Mutations in a nanobody designed against a Ner DNA-binding protein

The target is the Ner winged helix-turn-helix DNA-binding domain-containing protein.

Target sequence: MTRKEDPRADWHPEIIKAEIHKRGLSFRALSIQAGYSKDSLKSVLRTPCKPYQQIVADALGVAPETIWPSRYQTESYIQKAS

Starting nanobody, numbered sequentially rather than by an antibody scheme: QVQLVQSGGGLVQAGGSLRLSCAASVRVSRIRFMGWYRQAPGKQRELVADIFSDGSTHYADSGKGRFTISRDNAKNTVYLQMNRLKPEDTAVYYCHAYVYLGSYRFAWGQGTQVTVSS

The two are predicted to dock like this:
Amino acid sequence: MTRKEDPRADWHPEIIKAEIHKRGLSFRALSIQAGYSKDSLKSVLRTPCKPYQQIVADALGVAPETIWPSRYQTESYIQKAS
Amino acid sequence: QVQLVQSGGGLVQAGGSLRLSCAASVRVSRIRFMGWYRQAPGKQRELVADIFSDGSTHYADSGKGRFTISRDNAKNTVYLQMNRLKPEDTAVYYCHAYVYLGSYRFAWGQGTQVTVSS
Repeated sequence: MTRKEDPRADWHPEIIKAEIHKRGLSFRALSIQAGYSKDSLKSVLRTPCKPYQQIVADALGVAPETIWPSRYQTESYIQKAS
Repeated sequence: QVQLVQSGGGLVQAGGSLRLSCAASVRVSRIRFMGWYRQAPGKQRELVADIFSDGSTHYADSGKGRFTISRDNAKNTVYLQMNRLKPEDTAVYYCHAYVYLGSYRFAWGQGTQVTVSS
């Protein structure tokens, strides 16, 4: 193996989508189940949103820090650093 | 079944403040996150703020810097302090909670009207 995964790297958006679809789910279905407008949760792929991250992570059965390590760093936990 | 009972709201002049309350039928420390959405006439619900079981918070851009979410575990209640209110904040505000009770579940409060006059 010539490459090693960086444990601090966020999952690629297409990998996140694929993992959701493997489980028979979709961002639309998860959004509707939560009582949000359809496709609301898809915004998490581009924009940090801790509640949306938690919902997606629970659907995948992993911690949200595993999917988005860059969004959960201790010294910069303040929502959006500018 | 999680039940959420809201209080607060009403009519306020622009620049004013209101505090919304939401009491849960379960311990708020058992809720993954709890917070507020709002819906203006003719618009879809939008996220306002959430507080997580670990005490961390998330704010949507529309109220960032003006709204503060907090929790009182002894009363199973969360609060949304809304300062420097604008007419654009006029909406029905809904408490919501995300909880695990054998499966992940959402609960919604009955809604409370906030009206900000100019």

All structures and effects on binding described here come from computation, not from experiment.

1. The first design carries H96S in CDR3, where the histidine only grazes the target's Y36. The mutation is expected to hurt, and the starting sequence remains the parent. The serine variant cannot be placed reliably on the target. So light a contact hardly explains this, and the histidine may also help shape the nanobody's binding face.

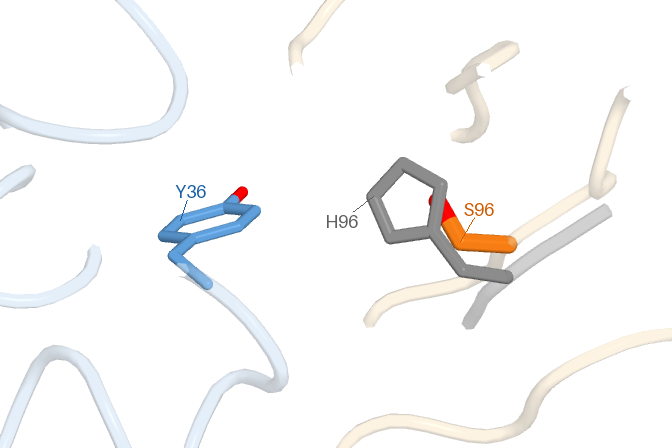
H96S near the target's Y36, with the old side chain in gray, the new one in orange and target residues in blue. Throughout, dashed lines are the polar contacts of just the one model drawn; the text counts only contacts that most of the models share.

2. Y104R replaces a CDR3 tyrosine that rests against the target's D58. This design is predicted to bind much better and becomes the parent sequence. The arginine lies against target residues L30, Q33 and A59 and hydrogen-bonds to Q33, while the nanobody's Y37 loses touch with the target's Y36. Arginine probably suits this helical patch because its long stem can cover nonpolar residues while its tip donates a hydrogen bond.

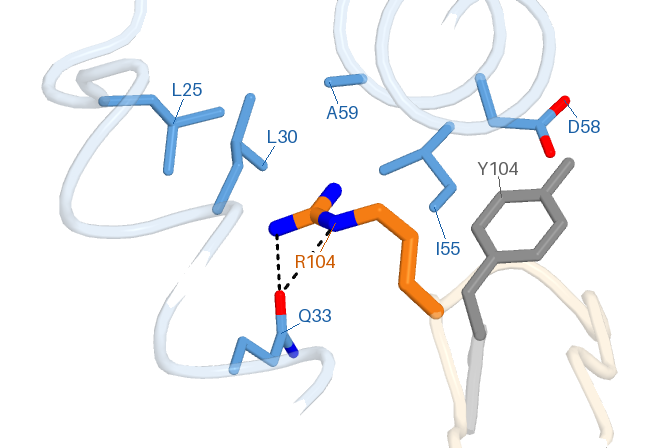
Y104R with the target's L30, Q33, D58 and A59.

3. Also in CDR3, F106 contacts the target's Q33, A34 and I55. Mutation F106V is predicted to destabilize the complex severely and is discarded. No dependable binding mode emerges. Valine is hydrophobic too, but it is probably too short and too differently shaped to cover the same surface as a flat ring.

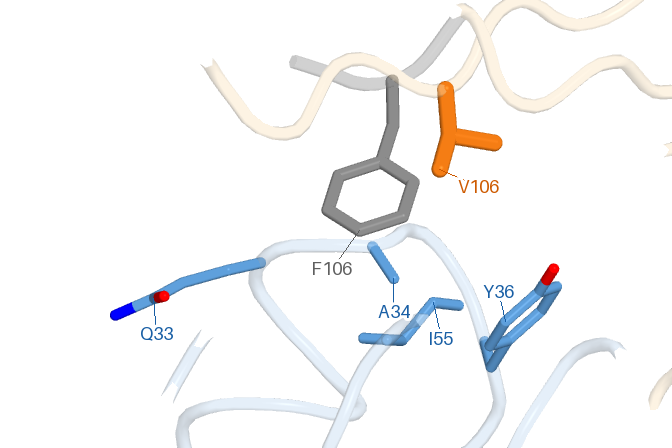
F106V with the target's Q33, A34, Y36 and I55.

4. H58F alters a CDR2 histidine that touches the target's K50. It is expected to help, and the parent sequence now includes it. The phenyl ring spreads over target residues C49, K50 and P51. Elsewhere, the nanobody's F33 reaches the target's Q54, and Y37 regains the target's Y36 with a hydrogen bond as H96 loses its own bond to that residue. The gain may come from the wider nonpolar contact, from these adjustments, or both.

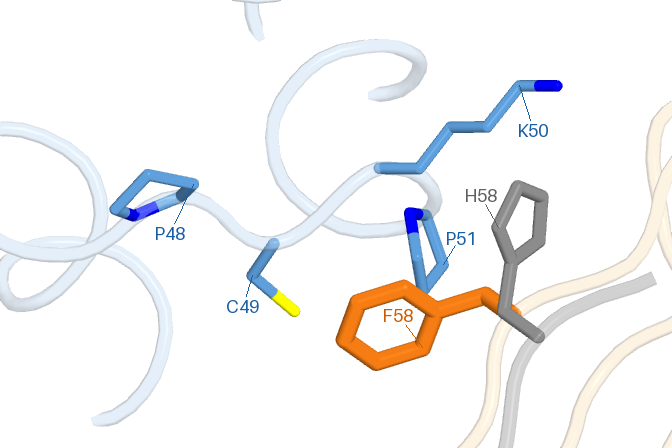
H58F with the target's P48, C49, K50 and P51.

5. This design combines F52L, F58Y and R104Y. In the parent, F52 of CDR2 touches the target's K50 and P51, F58 covers C49 through P51, and R104 engages L30, Q33 and A59. Binding is predicted to be worse, so none is kept. L52 loses the target's P51, Y58 loses K50, and Y104 returns to D58. The nanobody's Y37, S56 and H96 also give up hydrogen bonds. Reversing the mutation from design 2 is a likely cause, although it is not isolated here.

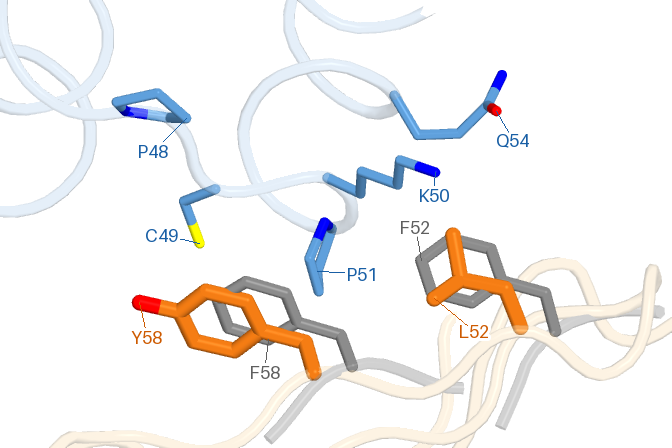
F58Y and F52L with the target's C49, K50, P51 and Q54.

6. F58Y is next joined by Y98D and Y100F in CDR3. F58 covers the target's C49 through P51, Y98 lies along Q54, I55 and D58 and hydrogen-bonds to D58, and Y100 also touches D58. The set is expected to hurt badly and is dropped. The variant has no reliable placement. Y98D is a plausible culprit, since it removes a ring and puts a negative charge near the target's acidic D58, but the other mutations may contribute.

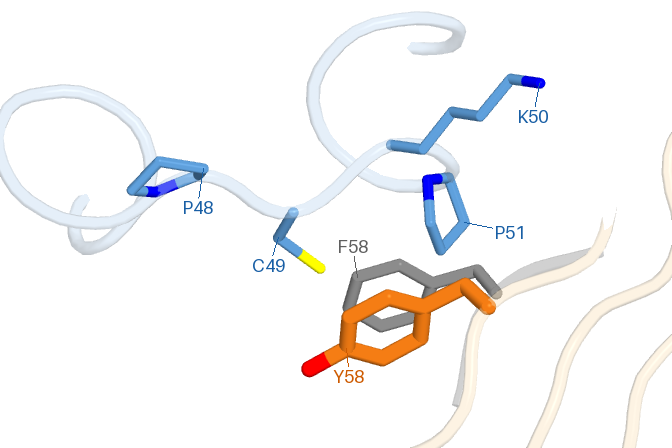
F58Y, overlaid on the parent's pose, with the target's P48, C49, K50 and P51.

7. M34E changes a CDR1 methionine that makes no lasting contact with the target. The design is predicted to bind worse and is set aside. The glutamate also stays clear of the target, yet H96 loses a hydrogen bond to the backbone of the target's A34, and R104 loses part of its hold on Q33. This position usually faces a nanobody's core, where a charge could disturb the support for the loops.

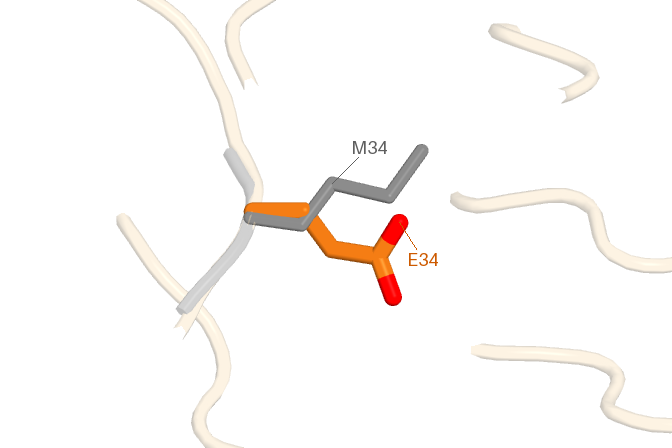
M34E, with no target residue close enough to show.

8. S56Y, Y98Q and R104W are introduced together. S56 in CDR2 hydrogen-bonds to the target's K50, Y98 contacts Q54, I55 and D58, and R104 contacts L30, Q33 and A59. The combination is predicted to destabilize the complex greatly, and the parent sequence stands. The model cannot settle on a binding mode. Each mutation alters a hydrogen-bonding side chain at the interface, so the loss cannot be assigned to any one.

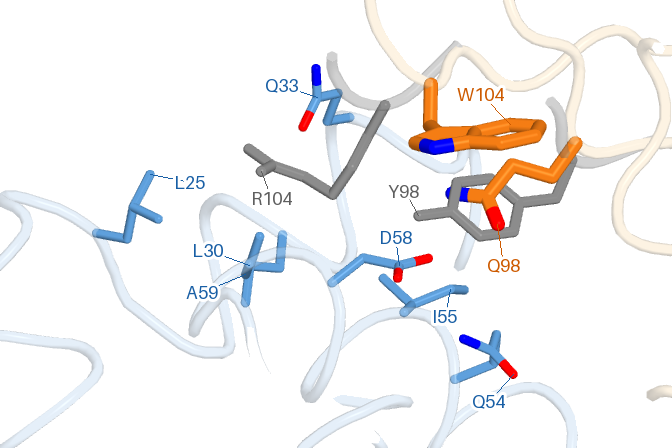
R104W and Y98Q, overlaid on the parent's pose, with the target's L30, Q33, Q54, I55, D58 and A59.

9. D50L substitutes leucine for a CDR2 aspartate that sits against the target's P51. Predicted binding is essentially unchanged, and the mutation is not adopted. Leucine keeps the proline contact. The hydrogen bond to the target's Y36 passes from the nanobody's Y37 to H96, while F33 loses the target's Q54 and H96 its bond to A34. Contact with P51 appears not to depend on charge.

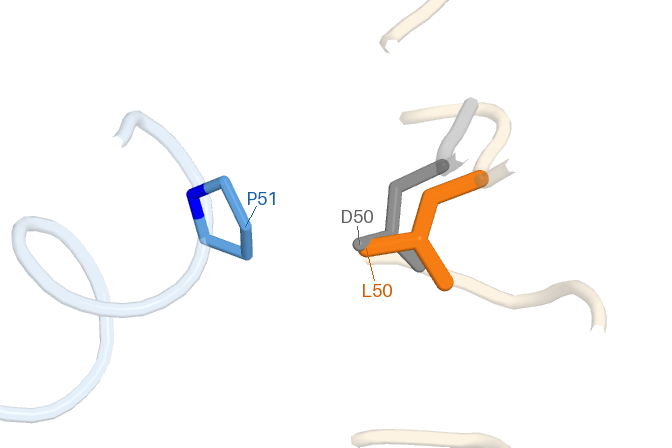
D50L beside the target's P51.

10. The mutations here are D50S, Y98D and F106N. D50 touches the target's P51, Y98 touches Q54, I55 and D58, and F106 touches Q33, A34 and I55. This design is predicted to bind far worse and is rejected. Its position on the target is uncertain. Both rings that contact the target's I55 give way to small polar groups, which probably strips away much of the hydrophobic interface, though the individual effects are unresolved.

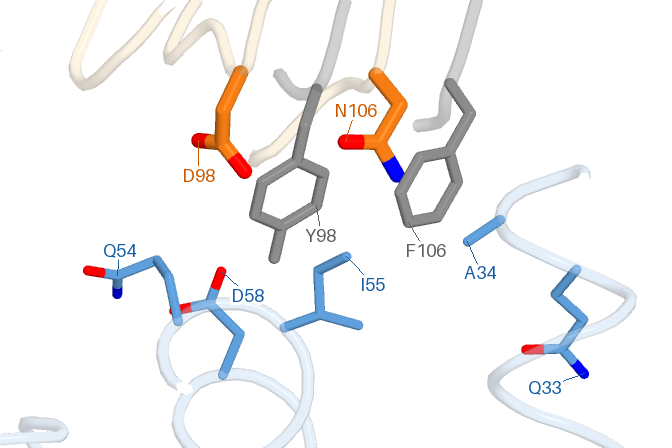
Y98D and F106N with the target's Q33, A34, Q54, I55 and D58.

11. F33N, Y100H and R104Y span CDR1 and CDR3. The nanobody's F33 lies on the target's P51, Q54 and I55, Y100 meets D58, and R104 meets L30, Q33 and A59. Together they are expected to hurt substantially, and none goes forward. No trustworthy complex is obtained. Losing the ring at position 33 may compound the known cost of giving up R104, but the part played by each mutation is unclear.

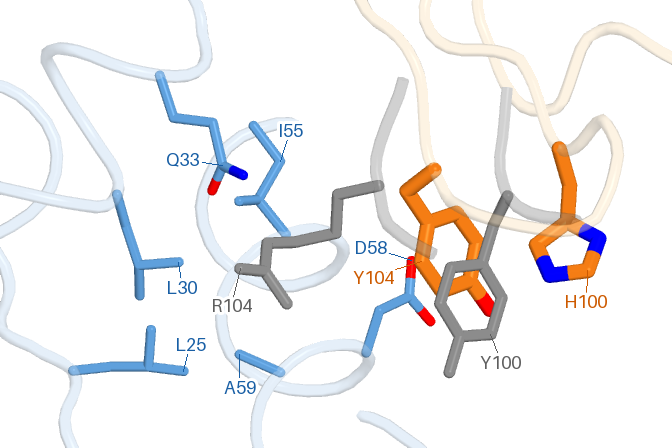
R104Y and Y100H with the target's L30, Q33, D58 and A59.

12. V28I enlarges a CDR1 residue that has no persistent contact with the target. It is expected neither to help nor to hurt, and the parent keeps its valine. Isoleucine likewise stays off the interface, and only the contact between the nanobody's F33 and the target's Q54 disappears. A conservative mutation here probably has little to act on.

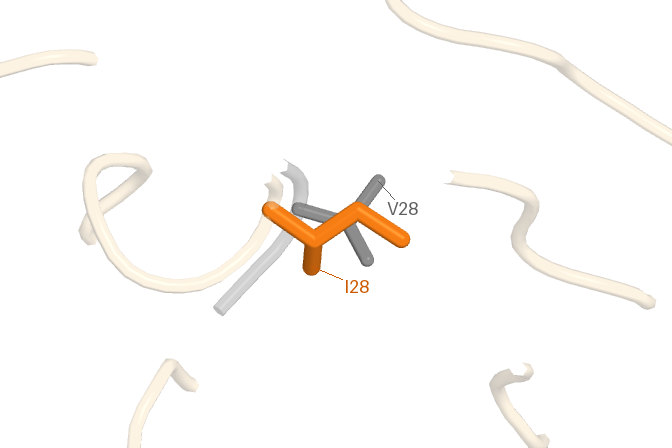
V28I, with no target residue within drawing range.

13. This design brings together D50L, F52L and S103R. D50 touches the target's P51, F52 touches K50 and P51, and S103 in CDR3 makes no regular contact. The set is predicted to stabilize the complex, and all three enter the parent sequence. The leucines keep their predecessors' contacts, and R103 stays off the target. H96 gains a hydrogen bond to the target's Y36, while S56 loses its bond to K50, F58 leaves K50 and F33 leaves Q54. These contacts do not readily explain the gain. D50L alone was neutral, so F52L, S103R or the combination may be responsible.

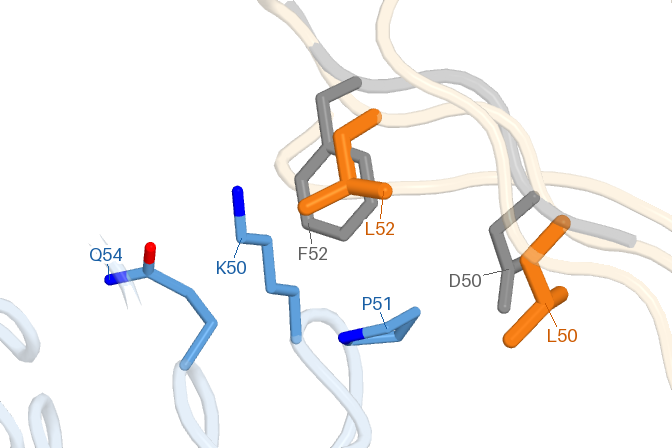
F52L and D50L with the target's K50, P51 and Q54.

14. F106Y adds a hydroxyl to the ring that contacts the target's Q33, A34 and I55. The design is predicted to bind about as well as the parent, which is retained. Tyrosine keeps Q33 and A34 but not I55, and the nanobody's Y37 loses its hydrogen bond to the target's Y36. Taken with F106V, this suggests that the aromatic ring matters more than its exact contacts.

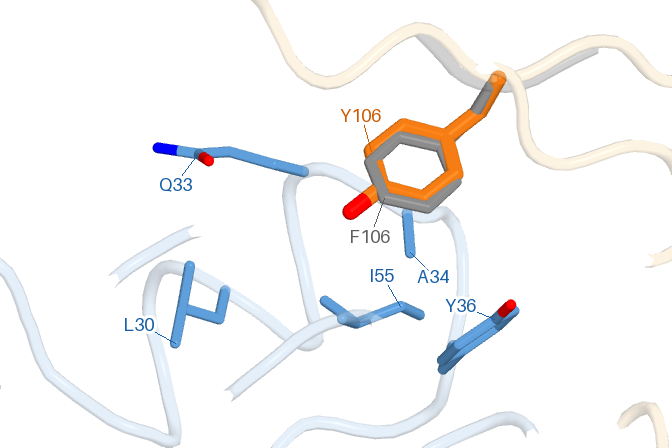
F106Y with the target's Q33, A34, Y36 and I55.

15. Y98S shortens the residue that lies along the target's Q54, I55 and D58 and hydrogen-bonds to D58. A strong destabilization of the complex is predicted, so the tyrosine stays. The serine variant finds no well-defined position. This single mutation shows the importance of Y98, which was also replaced in designs 6, 8 and 10. Serine retains a hydroxyl but presumably lacks the reach and surface of the ring.

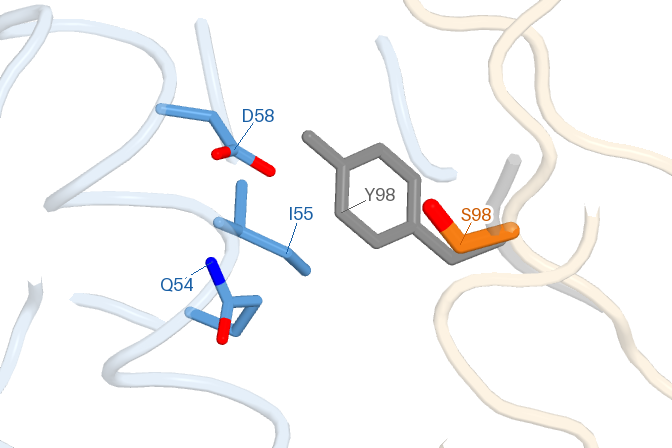
Y98S, overlaid on the parent's pose, with the target's Q54, I55 and D58.

16. S53R in CDR2 accompanies R104Y and F106I. S53 has no consistent target contact, whereas R104 engages the target's L30, Q33 and A59, and F106 engages Q33, A34 and I55. Much worse binding is predicted, and the set is abandoned. The nanobody cannot be positioned with any certainty. The result fits the earlier preferences for arginine at 104 and a ring at 106, but says nothing separate about S53R.

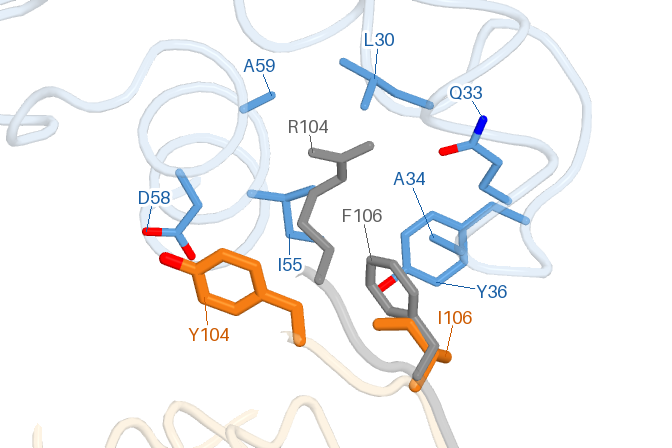
R104Y and F106I with the target's L30, Q33, A34, I55, D58 and A59.

17. L52G removes the side chain that contacts the target's K50 and P51. The mutation is expected to hurt and is not retained. Glycine only brushes P51. The nanobody's L50 picks up the target's Y52 and S56 touches K50, but Y37 loses its hydrogen bond to the target's Y36. The new contacts apparently fail to offset the lost bulk, and glycine may also loosen CDR2.

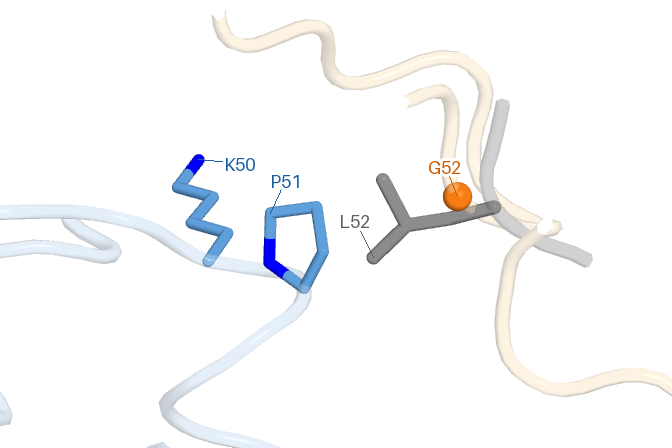
L52G with the target's K50 and P51.

18. F58H restores the original histidine where phenylalanine now touches the target's C49 and P51. Little change in binding is predicted, and the parent keeps F58. Histidine makes the same contacts. The advantage of phenylalanine in design 4 therefore seems to depend on its neighbors, since with leucines at 50 and 52 either ring serves.

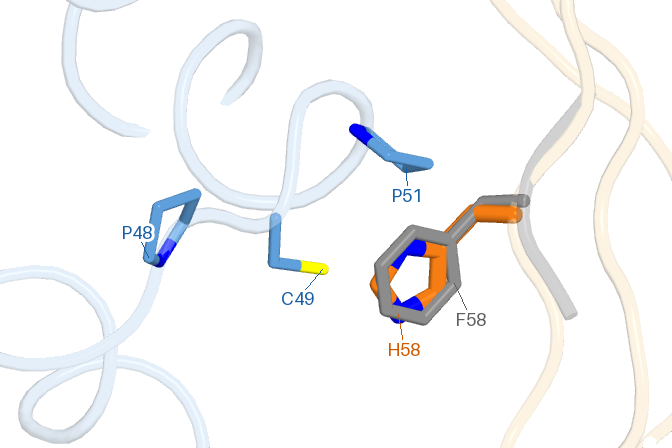
F58H with the target's P48, C49 and P51.

19. L50G removes the leucine side chain that rests on the target's P51. This is predicted to destabilize the complex sharply, and the leucine is kept. Glycine makes no sustained contact and the nanobody shifts, with F33 losing the target's I55 and R104 losing A59. Since aspartate and leucine performed alike, position 50 probably needs enough bulk against P51 to hold the pose.

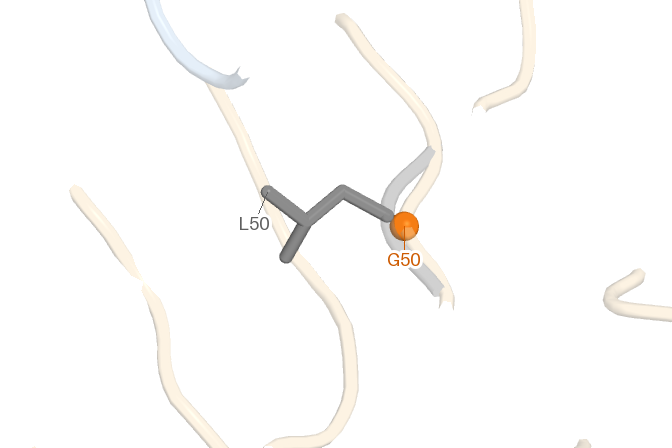
L50G, with the parent overlaid on the new pose and no target residue close enough to show.

The best sequence overall is design 13, which carries D50L, F52L, H58F, S103R and Y104R. It is predicted to bind much better than the starting nanobody, and its interface is modelled with confidence.

Final sequence: QVQLVQSGGGLVQAGGSLRLSCAASVRVSRIRFMGWYRQAPGKQRELVALILSDGSTFYADSGKGRFTISRDNAKNTVYLQMNRLKPEDTAVYYCHAYVYLGRRRFAWGQGTQVTVSS

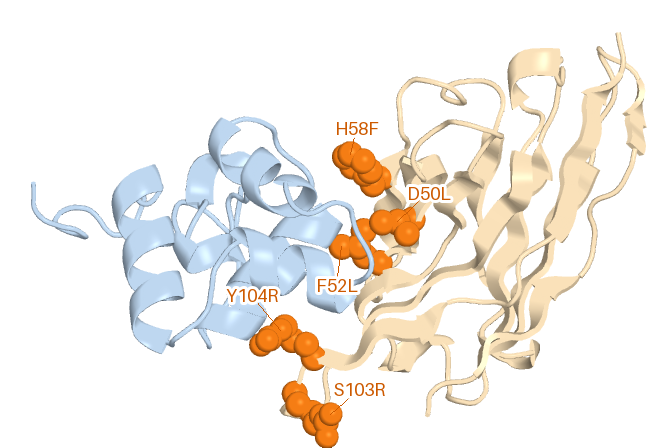
The final complex, with the target in pale blue, the nanobody in pale orange and the mutated side chains as orange spheres.

The predictions favor a binder that covers the target's helical surface around Q33, A34, I55 and D58 with aromatic CDR3 residues. Position 98 is best held by tyrosine, which combines a broad ring with a hydrogen bond to the target's D58, and position 106 accepts phenylalanine or tyrosine. Arginine at 104, reaching the target's L30, Q33 and A59, gives the largest predicted gain from a single mutation.

Around the target's P51, the predictions favor side chains with some bulk: leucine or aspartate at 50, leucine or phenylalanine at 52, and phenylalanine or, in the final setting, histidine at 58. The nanobody's F33 also contacts the target's P51 and I55, R32 forms a salt bridge with D58, and Y37, H96 and W108 gather around Y36, although of these only H96 was mutated alone. The changes predicted to weaken binding, and so to avoid, are small or nonaromatic residues at 98 and 106, glycine at 50 or 52, serine at 96, tyrosine at 104 and glutamate in place of the nanobody's M34.